# Shaping a nanobody against an HNH endonuclease

The starting design is a 122-residue nanobody that rests mainly through its CDR3 loop, aided by CDR1 and the framework, on strands and loops of an HNH endonuclease from Chlorobiaceae. Every structure and binding effect described here is computed, not measured. Numbering runs sequentially along each chain, rather than by an antibody scheme.

Target sequence: MAYYRVGDPIVYHKPKSSTSPGPRAKDIYPLANGEHYHYVVDKFWKVTSVNNDGTIEVVTRTGKKHKLPVNDPNISKAHPLKQFLNRKRFPN

Starting nanobody: QVQLVETGGGLVQAGGSLRLSCAASGNILSYFNNGWYRQAPGKQRELVAAIFVNGGTHYADSVQGRFTISRDNAKNAVYLQMNSLTPEDTAVYFCNAWPPGQSPFSRRGLYWGQGTQVTVSS

Here is the predicted structure of the unmutated complex.
Amino acid sequence: MAYYRVGDPIVYHKPKSSTSPGPRAKDIYPLANGEHYHYVVDKFWKVTSVNNDGTIEVVTRTGKKHKLPVNDPNISKAHPLKQFLNRKRFPN
Amino acid sequence: QVQLVETGGGLVQAGGSLRLSCAASGNILSYFNNGWYRQAPGKQRELVAAIFVNGGTHYADSVQGRFTISRDNAKNAVYLQMNSLTPEDTAVYFCNAWPPGQSPFSRRGLYWGQGTQVTVSS
């Protein structure tokens, strides 16, 4: 079971589908509906709350808040090197 | 953006039935494989049933013959009919979507719902 603390930096592997993946898109896969793509964008968030119900709350760089189950498969903890390389993408 | 929302969970007595629904925003669900998963307290999330873009299905041994996955592409929804429920089926049930040609357990970045609680009392 994953363990989190308030202030922890995380990477959220956000799934997207669109006609025009941006420069940060990873794992781009063309869909059968033509010129549409599935891809992944890494988002860099911080834990703001660890709840008793098995969820965490996080804040995005723009200040949006999300509530996520601690077992959400799209969460990973940011390795120290990844934190350093992406330090300006995390919320202050 | 695509969001998946599960409904239909609740409390049911052993031997009973429930039907879970997973609705997607956006009209792209038919281009993905879809699955139902469950996670009981203290356990790992496990695949319960899958339906592929070609209509093929797969079931975990523990639910084979009791659960049926189906998809309605016109309604952009996936369903799980659960019959002959036992207390061991108690869990949070999640739906997901993943692109063809990839494993439902491959890396990250698949579409997941937030889950719906199913509780089966003895």

In CDR1, the binder's Tyr31 lies against the target's Ala32 and Asn33, and its Phe32 against target Leu31 and His38. In CDR3, Pro99 and Pro100 meet target Tyr29, the backbone of Gly109 and Leu110 hydrogen-bonds to target Asn74, and Tyr111 lies along target Pro15, Lys16, Ser17 and His38. Framework residues Gln39, Arg45 and Trp112 cover the patch formed by target Asn71 and Pro73.

Each candidate is made from the best design so far and compared with it. Substitutions always refer to the binder.

## 1. F32L+P99D

Problem: What happens with F32L+P99D, which puts leucine in CDR1 and aspartate in CDR3?

Solution: Predicted binding is weaker, and the starting design stays. Binder Phe32 and Pro99 flank target His38, also touching target Leu31 and Tyr29, respectively. The candidate has no reliable pose. Losing an aromatic ring or placing a charge in this cluster could each be responsible.

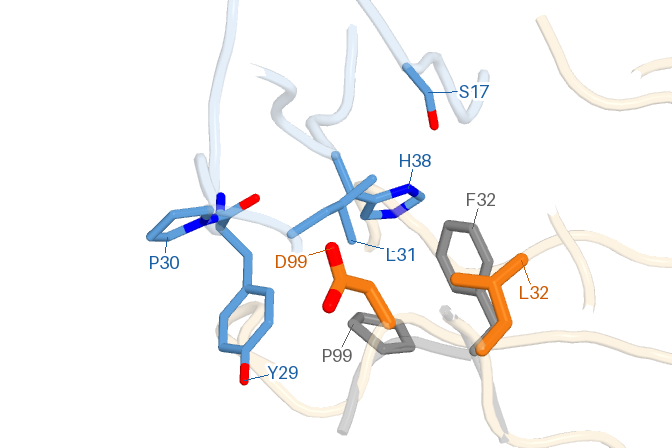
F32L+P99D overlaid on the earlier pose near target Tyr29, Leu31 and His38, with old side chains gray, new ones orange and target residues blue. These views use one predicted model apiece and draw its polar contacts as dashes; only those that persist from model to model count as bonds in the text.

## 2. Y31D+L110M

Problem: How does Y31D+L110M, with an acid in CDR1 and methionine in CDR3, compare?

Solution: Predicted affinity rises, and both substitutions are kept. Binder Tyr31 lay against target Ala32 and Asn33, whereas the shorter Asp31 touches target Leu31. Met110 retains the backbone hydrogen bond to target Asn74, while binder Gly109 loses its bond to target His38. These contacts do not readily explain the gain, and neither substitution can be credited alone.

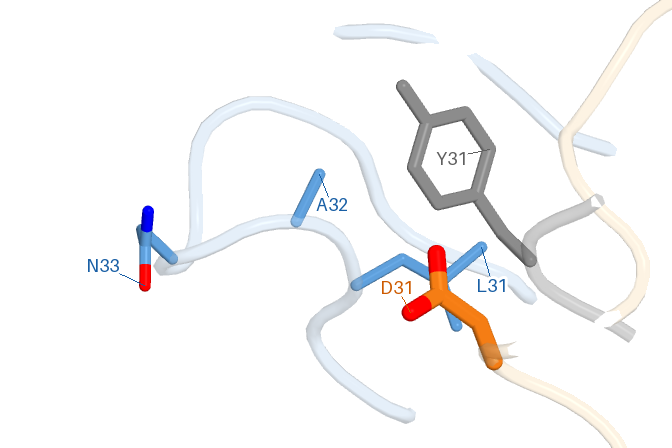
Y31D beside target Leu31, Ala32 and Asn33.

## 3. Q102P

Problem: What does Q102P, another proline in CDR3, do?

Solution: It is predicted to diminish binding and is dropped. Binder Gln102 only grazes target Asp27, so little direct contact is at stake, yet the candidate cannot be placed with confidence. Proline restricts the backbone and removes its amide hydrogen, which may disturb the loop's shape.

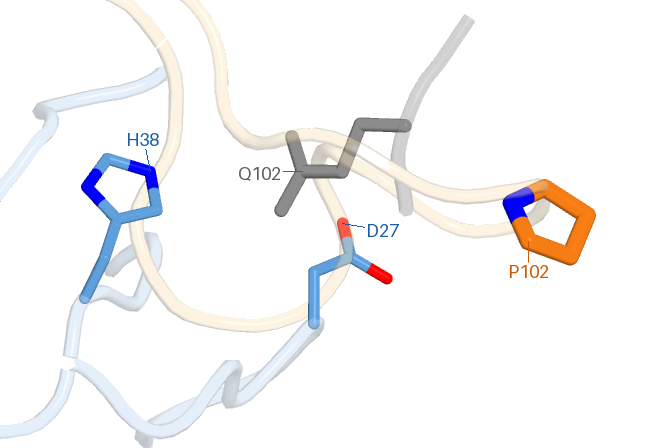
Q102P overlaid on the earlier pose, with target Asp27 and His38.

## 4. P99S

Problem: How does P99S, a small polar residue in CDR3, fare?

Solution: Predicted affinity falls sharply, so proline stays. Binder Pro99 nestles against target Tyr29 and His38, and no dependable pose emerges with serine. This lone substitution suggests that proline's ring matters, as a nonpolar partner for those aromatic side chains, as a brace for the loop, or both.

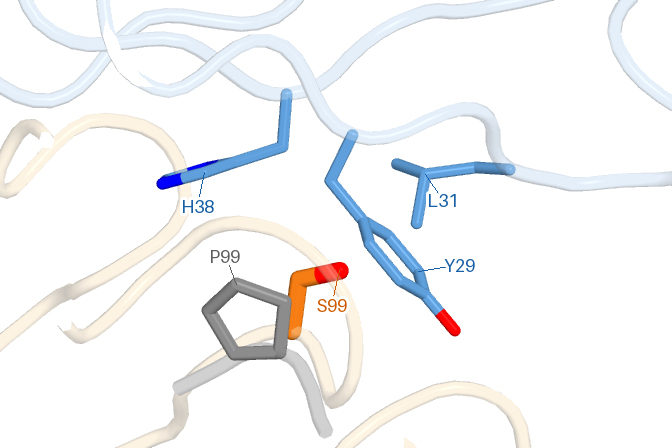
P99S overlaid on the earlier pose, with target Tyr29, Leu31 and His38.

## 5. F32W+R107K

Problem: What follows from F32W+R107K, a larger ring in CDR1 and a different positive side chain in CDR3?

Solution: The pair underperforms in silico and is set aside. Binder Phe32 fits against target Leu31 and His38, while Arg107 only brushes target Pro73 and Asn74. The new pose is uncertain. Tryptophan may be too bulky for the site, though lysine could also contribute.

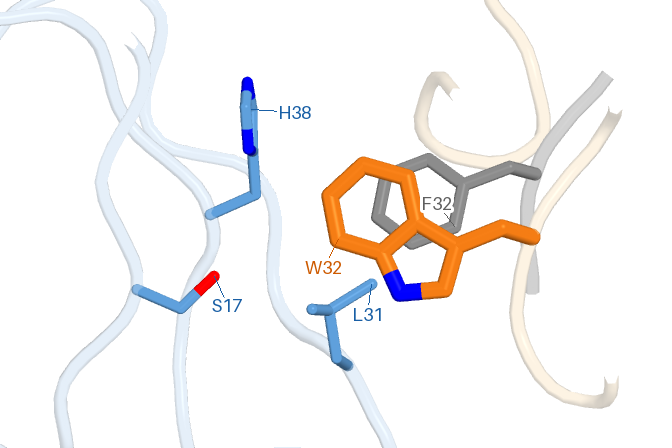
F32W near target Ser17, Leu31 and His38.

## 6. P99D+G109H

Problem: What is the effect of P99D+G109H, both in CDR3?

Solution: The calculation strongly disfavors it, and neither substitution is kept. Binder Pro99 again gives up its ring beside target Tyr29 and His38. Gly109, whose backbone hydrogen-bonds to target Asn74, gains a side chain where room may be scarce. No trustworthy pose results, and the loss of proline could be sufficient explanation.

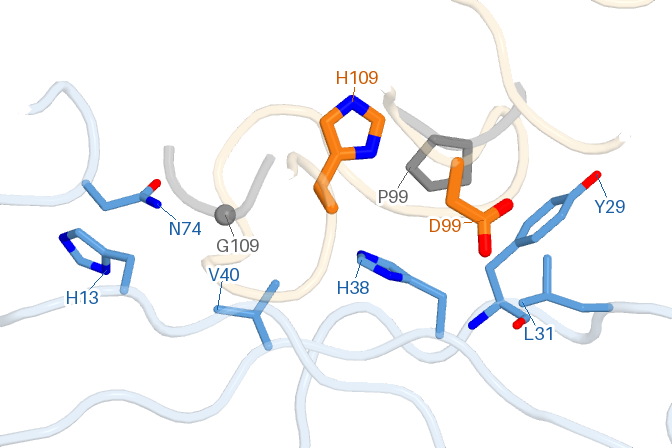
P99D+G109H overlaid on the earlier pose, with target Tyr29, His38, Val40 and Asn74.

## 7. D31R+M110S

Problem: How does D31R+M110S, reversing a CDR1 charge and shortening a CDR3 side chain, perform?

Solution: Binding is predicted to be weaker, so the best design so far stands. Binder Asp31 touches target Leu31, and Met110 bonds through its backbone to target Asn74. Serine could make that bond too, but the candidate's placement is unresolved. Either the positive charge or the lost nonpolar bulk might be the cause.

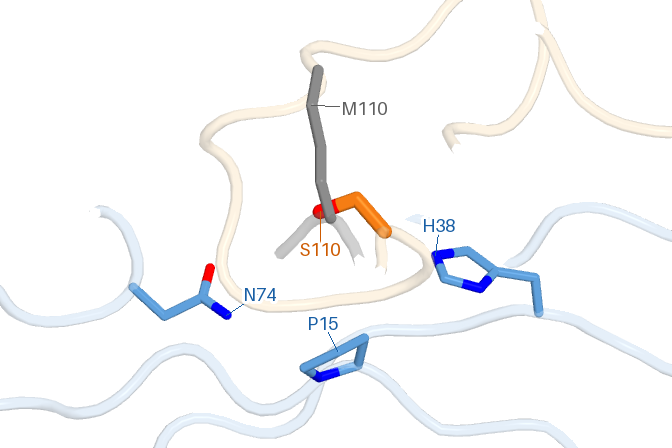
M110S overlaid on the earlier pose, with target Pro15, His38 and Asn74.

## 8. D31E+P100A

Problem: What comes of D31E+P100A, a longer acid in CDR1 and alanine in CDR3?

Solution: Predicted affinity falls, and the pair is discarded. Binder Asp31 and Pro100 contact target Leu31 and Tyr29, respectively, and the candidate yields no firm pose. Alanine may loosen a loop that proline stiffens, but this pairing cannot show what glutamate does by itself.

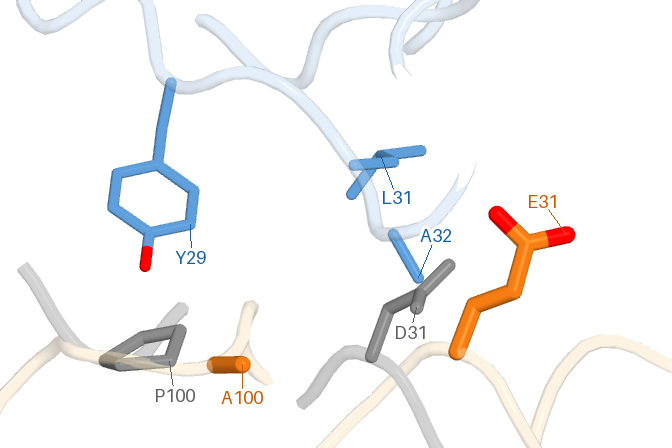
D31E+P100A near target Tyr29, Leu31 and Ala32.

## 9. Q102A

Problem: What does trimming a CDR3 side chain with Q102A do?

Solution: It is predicted to boost binding and is carried forward. Where binder Gln102 skimmed target Asp27, Ala102 rests against target Tyr29. Binder Pro100 trades Tyr29 for target Leu31, Asp31 gains a hydrogen bond to target Asn33, and Gly109 recovers its bond to target His38. A methyl group seems to let the loop settle without the backbone restriction that proline imposed here.

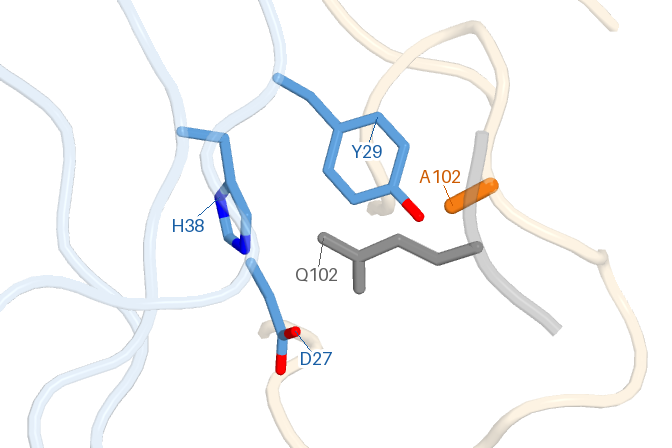
Q102A with target Asp27, Tyr29 and His38.

## 10. V53T+R107L

Problem: How does V53T+R107L, adding a hydroxyl in CDR2 and removing a charge in CDR3, compare?

Solution: It outperforms the best design so far in silico and replaces it. Binder Leu107 sits against target Pro73, which arginine only brushed. Thr53, like valine, makes marginal contact with target Ala32, and binder Asp31 loses touch with target Leu31. Leucine against a nonpolar proline ring is a plausible source of the gain, although threonine's share is unknown.

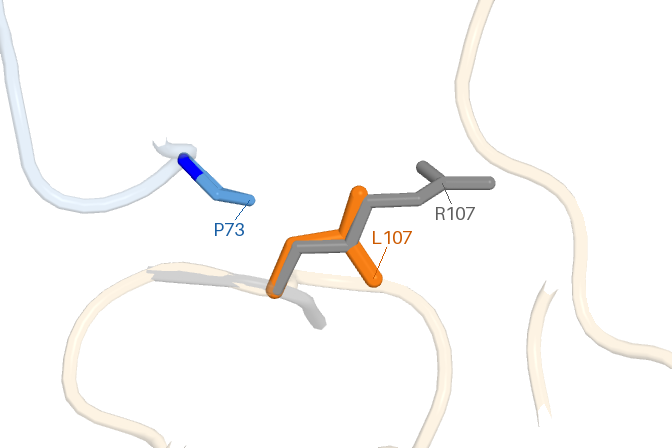
R107L beside target Pro73.

## 11. D31E+F32Y

Problem: What happens when D31E+F32Y changes neighboring CDR1 residues?

Solution: Predicted binding is stronger, and both substitutions are adopted. Binder Asp31 hydrogen-bonded to target Asn33. The longer Glu31 lies against target Leu31 and Asn33, hydrogen-bonds to target His36 and forms a backbone-to-backbone bond with target Ala32. Binder Tyr32 keeps phenylalanine's contacts with target Leu31 and His38 while adding hydrogen bonds to target Ser17 and His38.

Extra reach and a hydroxyl appear to suit this partly polar surface, though their effects are not separated. The earlier setback with D31E may therefore reflect P100A or the different background.

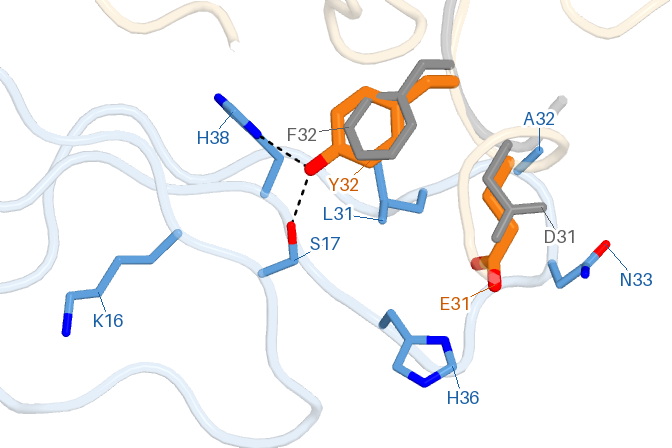
D31E+F32Y among target Ser17, Leu31, Ala32, Asn33, His36 and His38.

## 12. P100N+G101K

Problem: How does P100N+G101K, with adjacent polar side chains in CDR3, fare?

Solution: Predicted affinity falls steeply, and the pair is rejected. Binder Pro100 was touching target Leu31 and Ala32, with Gly101 just reaching target Tyr29. Neither replacement holds a stable contact. The pose shifts, and binder Glu31 loses its bonds to target Ala32 and His36. The proline and glycine may shape a turn that helps keep CDR1 in place.

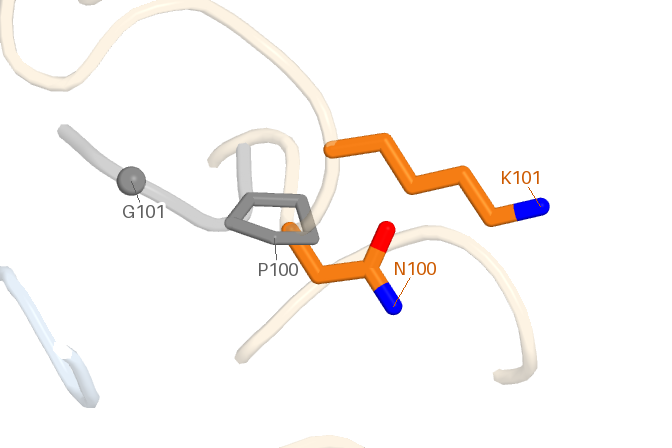
P100N+G101K with the old binder overlaid on the new pose, where no target residue is near enough to draw.

## 13. E31M

Problem: What does E31M, an uncharged side chain of similar length in CDR1, do?

Solution: It is predicted to diminish binding greatly, so glutamate remains. Methionine could in principle mimic binder Glu31's packing against target Leu31 and Asn33, but it lacks the carboxylate suited to hydrogen bonding with target His36. No reliable pose is found. Polar chemistry, beyond length alone, probably matters here.

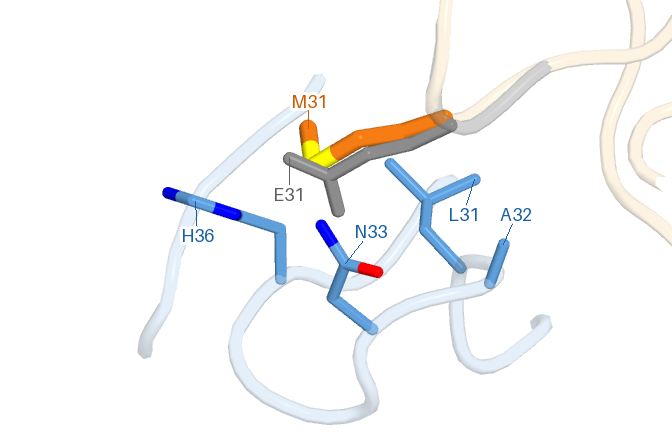
E31M overlaid on the earlier pose, with target Leu31, Ala32, Asn33 and His36.

## 14. Y32R

Problem: How does Y32R, a positive charge in CDR1, perform?

Solution: It underperforms badly in silico and is not kept. Binder Tyr32 offers a ring to target Leu31 and His38 and hydrogen-bonds to target Ser17 and His38. The arginine candidate cannot be positioned with any certainty. A flexible, charged side chain is probably a poor match for a site that takes a six-membered aromatic ring.

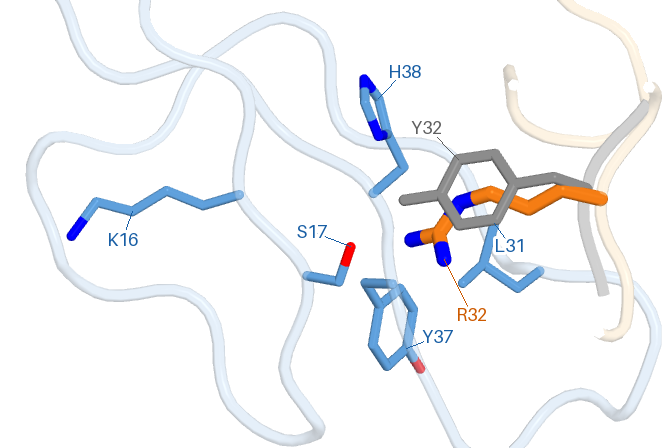
Y32R overlaid on the earlier pose, with target Lys16, Ser17, Leu31 and His38.

## 15. I28F

Problem: What is the effect of I28F, an added aromatic ring in CDR1?

Solution: Predicted binding is essentially unchanged, and isoleucine stays. Binder Ile28 touches target His36, while Phe28 also reaches target Ser17, Ser18 and Leu31. Binder Glu31 gains a hydrogen bond to the backbone of target Asn33. Why this brings no benefit is unclear, but broader contact does not guarantee a better prediction.

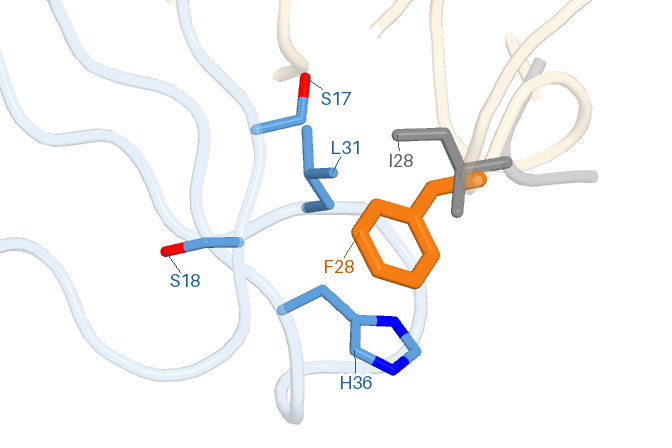
I28F with target Ser17, Ser18, Leu31 and His36.

## 16. Y32R+G101A

Problem: What follows from Y32R+G101A, with arginine in CDR1 and alanine in CDR3?

Solution: The calculation heavily disfavors the pair, and it is dropped. Binder Tyr32 again loses its ring and hydroxyl beside target Ser17, Leu31 and His38, while Gly101, at the edge of target Tyr29, gains a methyl group. The pose is undetermined. Since Y32R alone does similar damage, little can be learned about alanine.

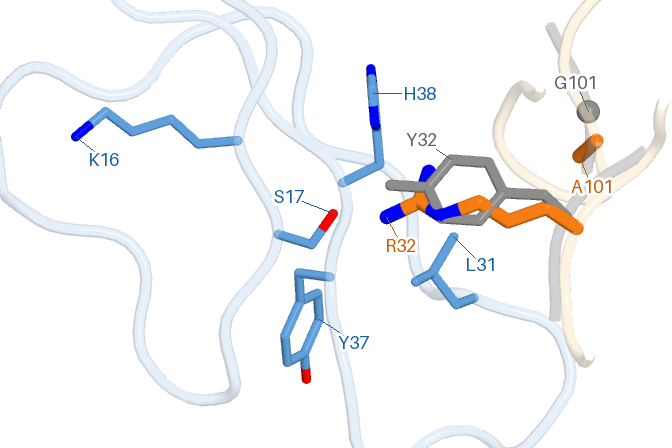
Y32R+G101A overlaid on the earlier pose, with target Lys16, Ser17, Leu31 and His38.

## The resulting design

Candidate 11 is the best overall, carrying Y31E+F32Y+V53T+Q102A+R107L+L110M relative to the start. Its predicted binding is much stronger, and its interface is modelled with confidence.

Final nanobody: QVQLVETGGGLVQAGGSLRLSCAASGNILSEYNNGWYRQAPGKQRELVAAIFTNGGTHYADSVQGRFTISRDNAKNAVYLQMNSLTPEDTAVYFCNAWPPGASPFSLRGMYWGQGTQVTVSS

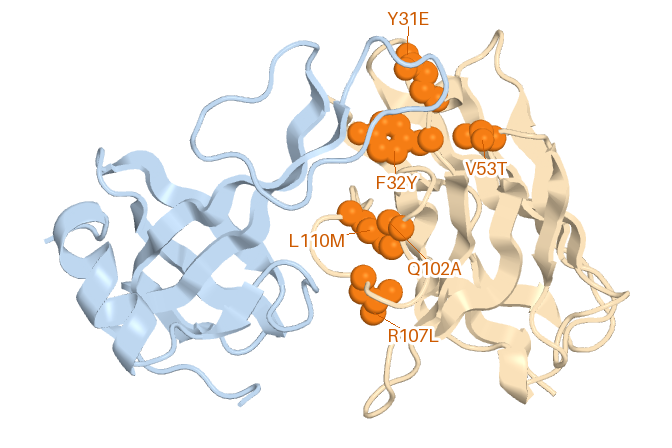
The whole final complex, with the target pale blue, the binder pale orange and side chains that differ from the start as orange spheres.

## What this target wants

In CDR1, the predictions favor glutamate at binder position 31, reaching target His36, together with tyrosine at 32, spanning target Ser17, Leu31 and His38. In CDR3, they favor prolines at 99 and 100 and a small alanine at 102, set against the target loop from Tyr29 to Ala32. Leu107 offers a nonpolar partner for target Pro73, though it was only tried together with Thr53.

The binder's Gly109 and Met110 supply backbone bonds to target Asn74. Its Tyr111, along target Pro15 to Ser17, and framework Gln39, Arg45 and Trp112, around target Asn71 and Pro73, also carry the modelled interface but were never varied.

The clearest things to avoid, by these predictions, are methionine at binder position 31, arginine at 32, loss of proline at 99 and proline at 102. Replacing Pro100, Gly101 or Gly109 also looks risky, although that evidence comes only from paired substitutions.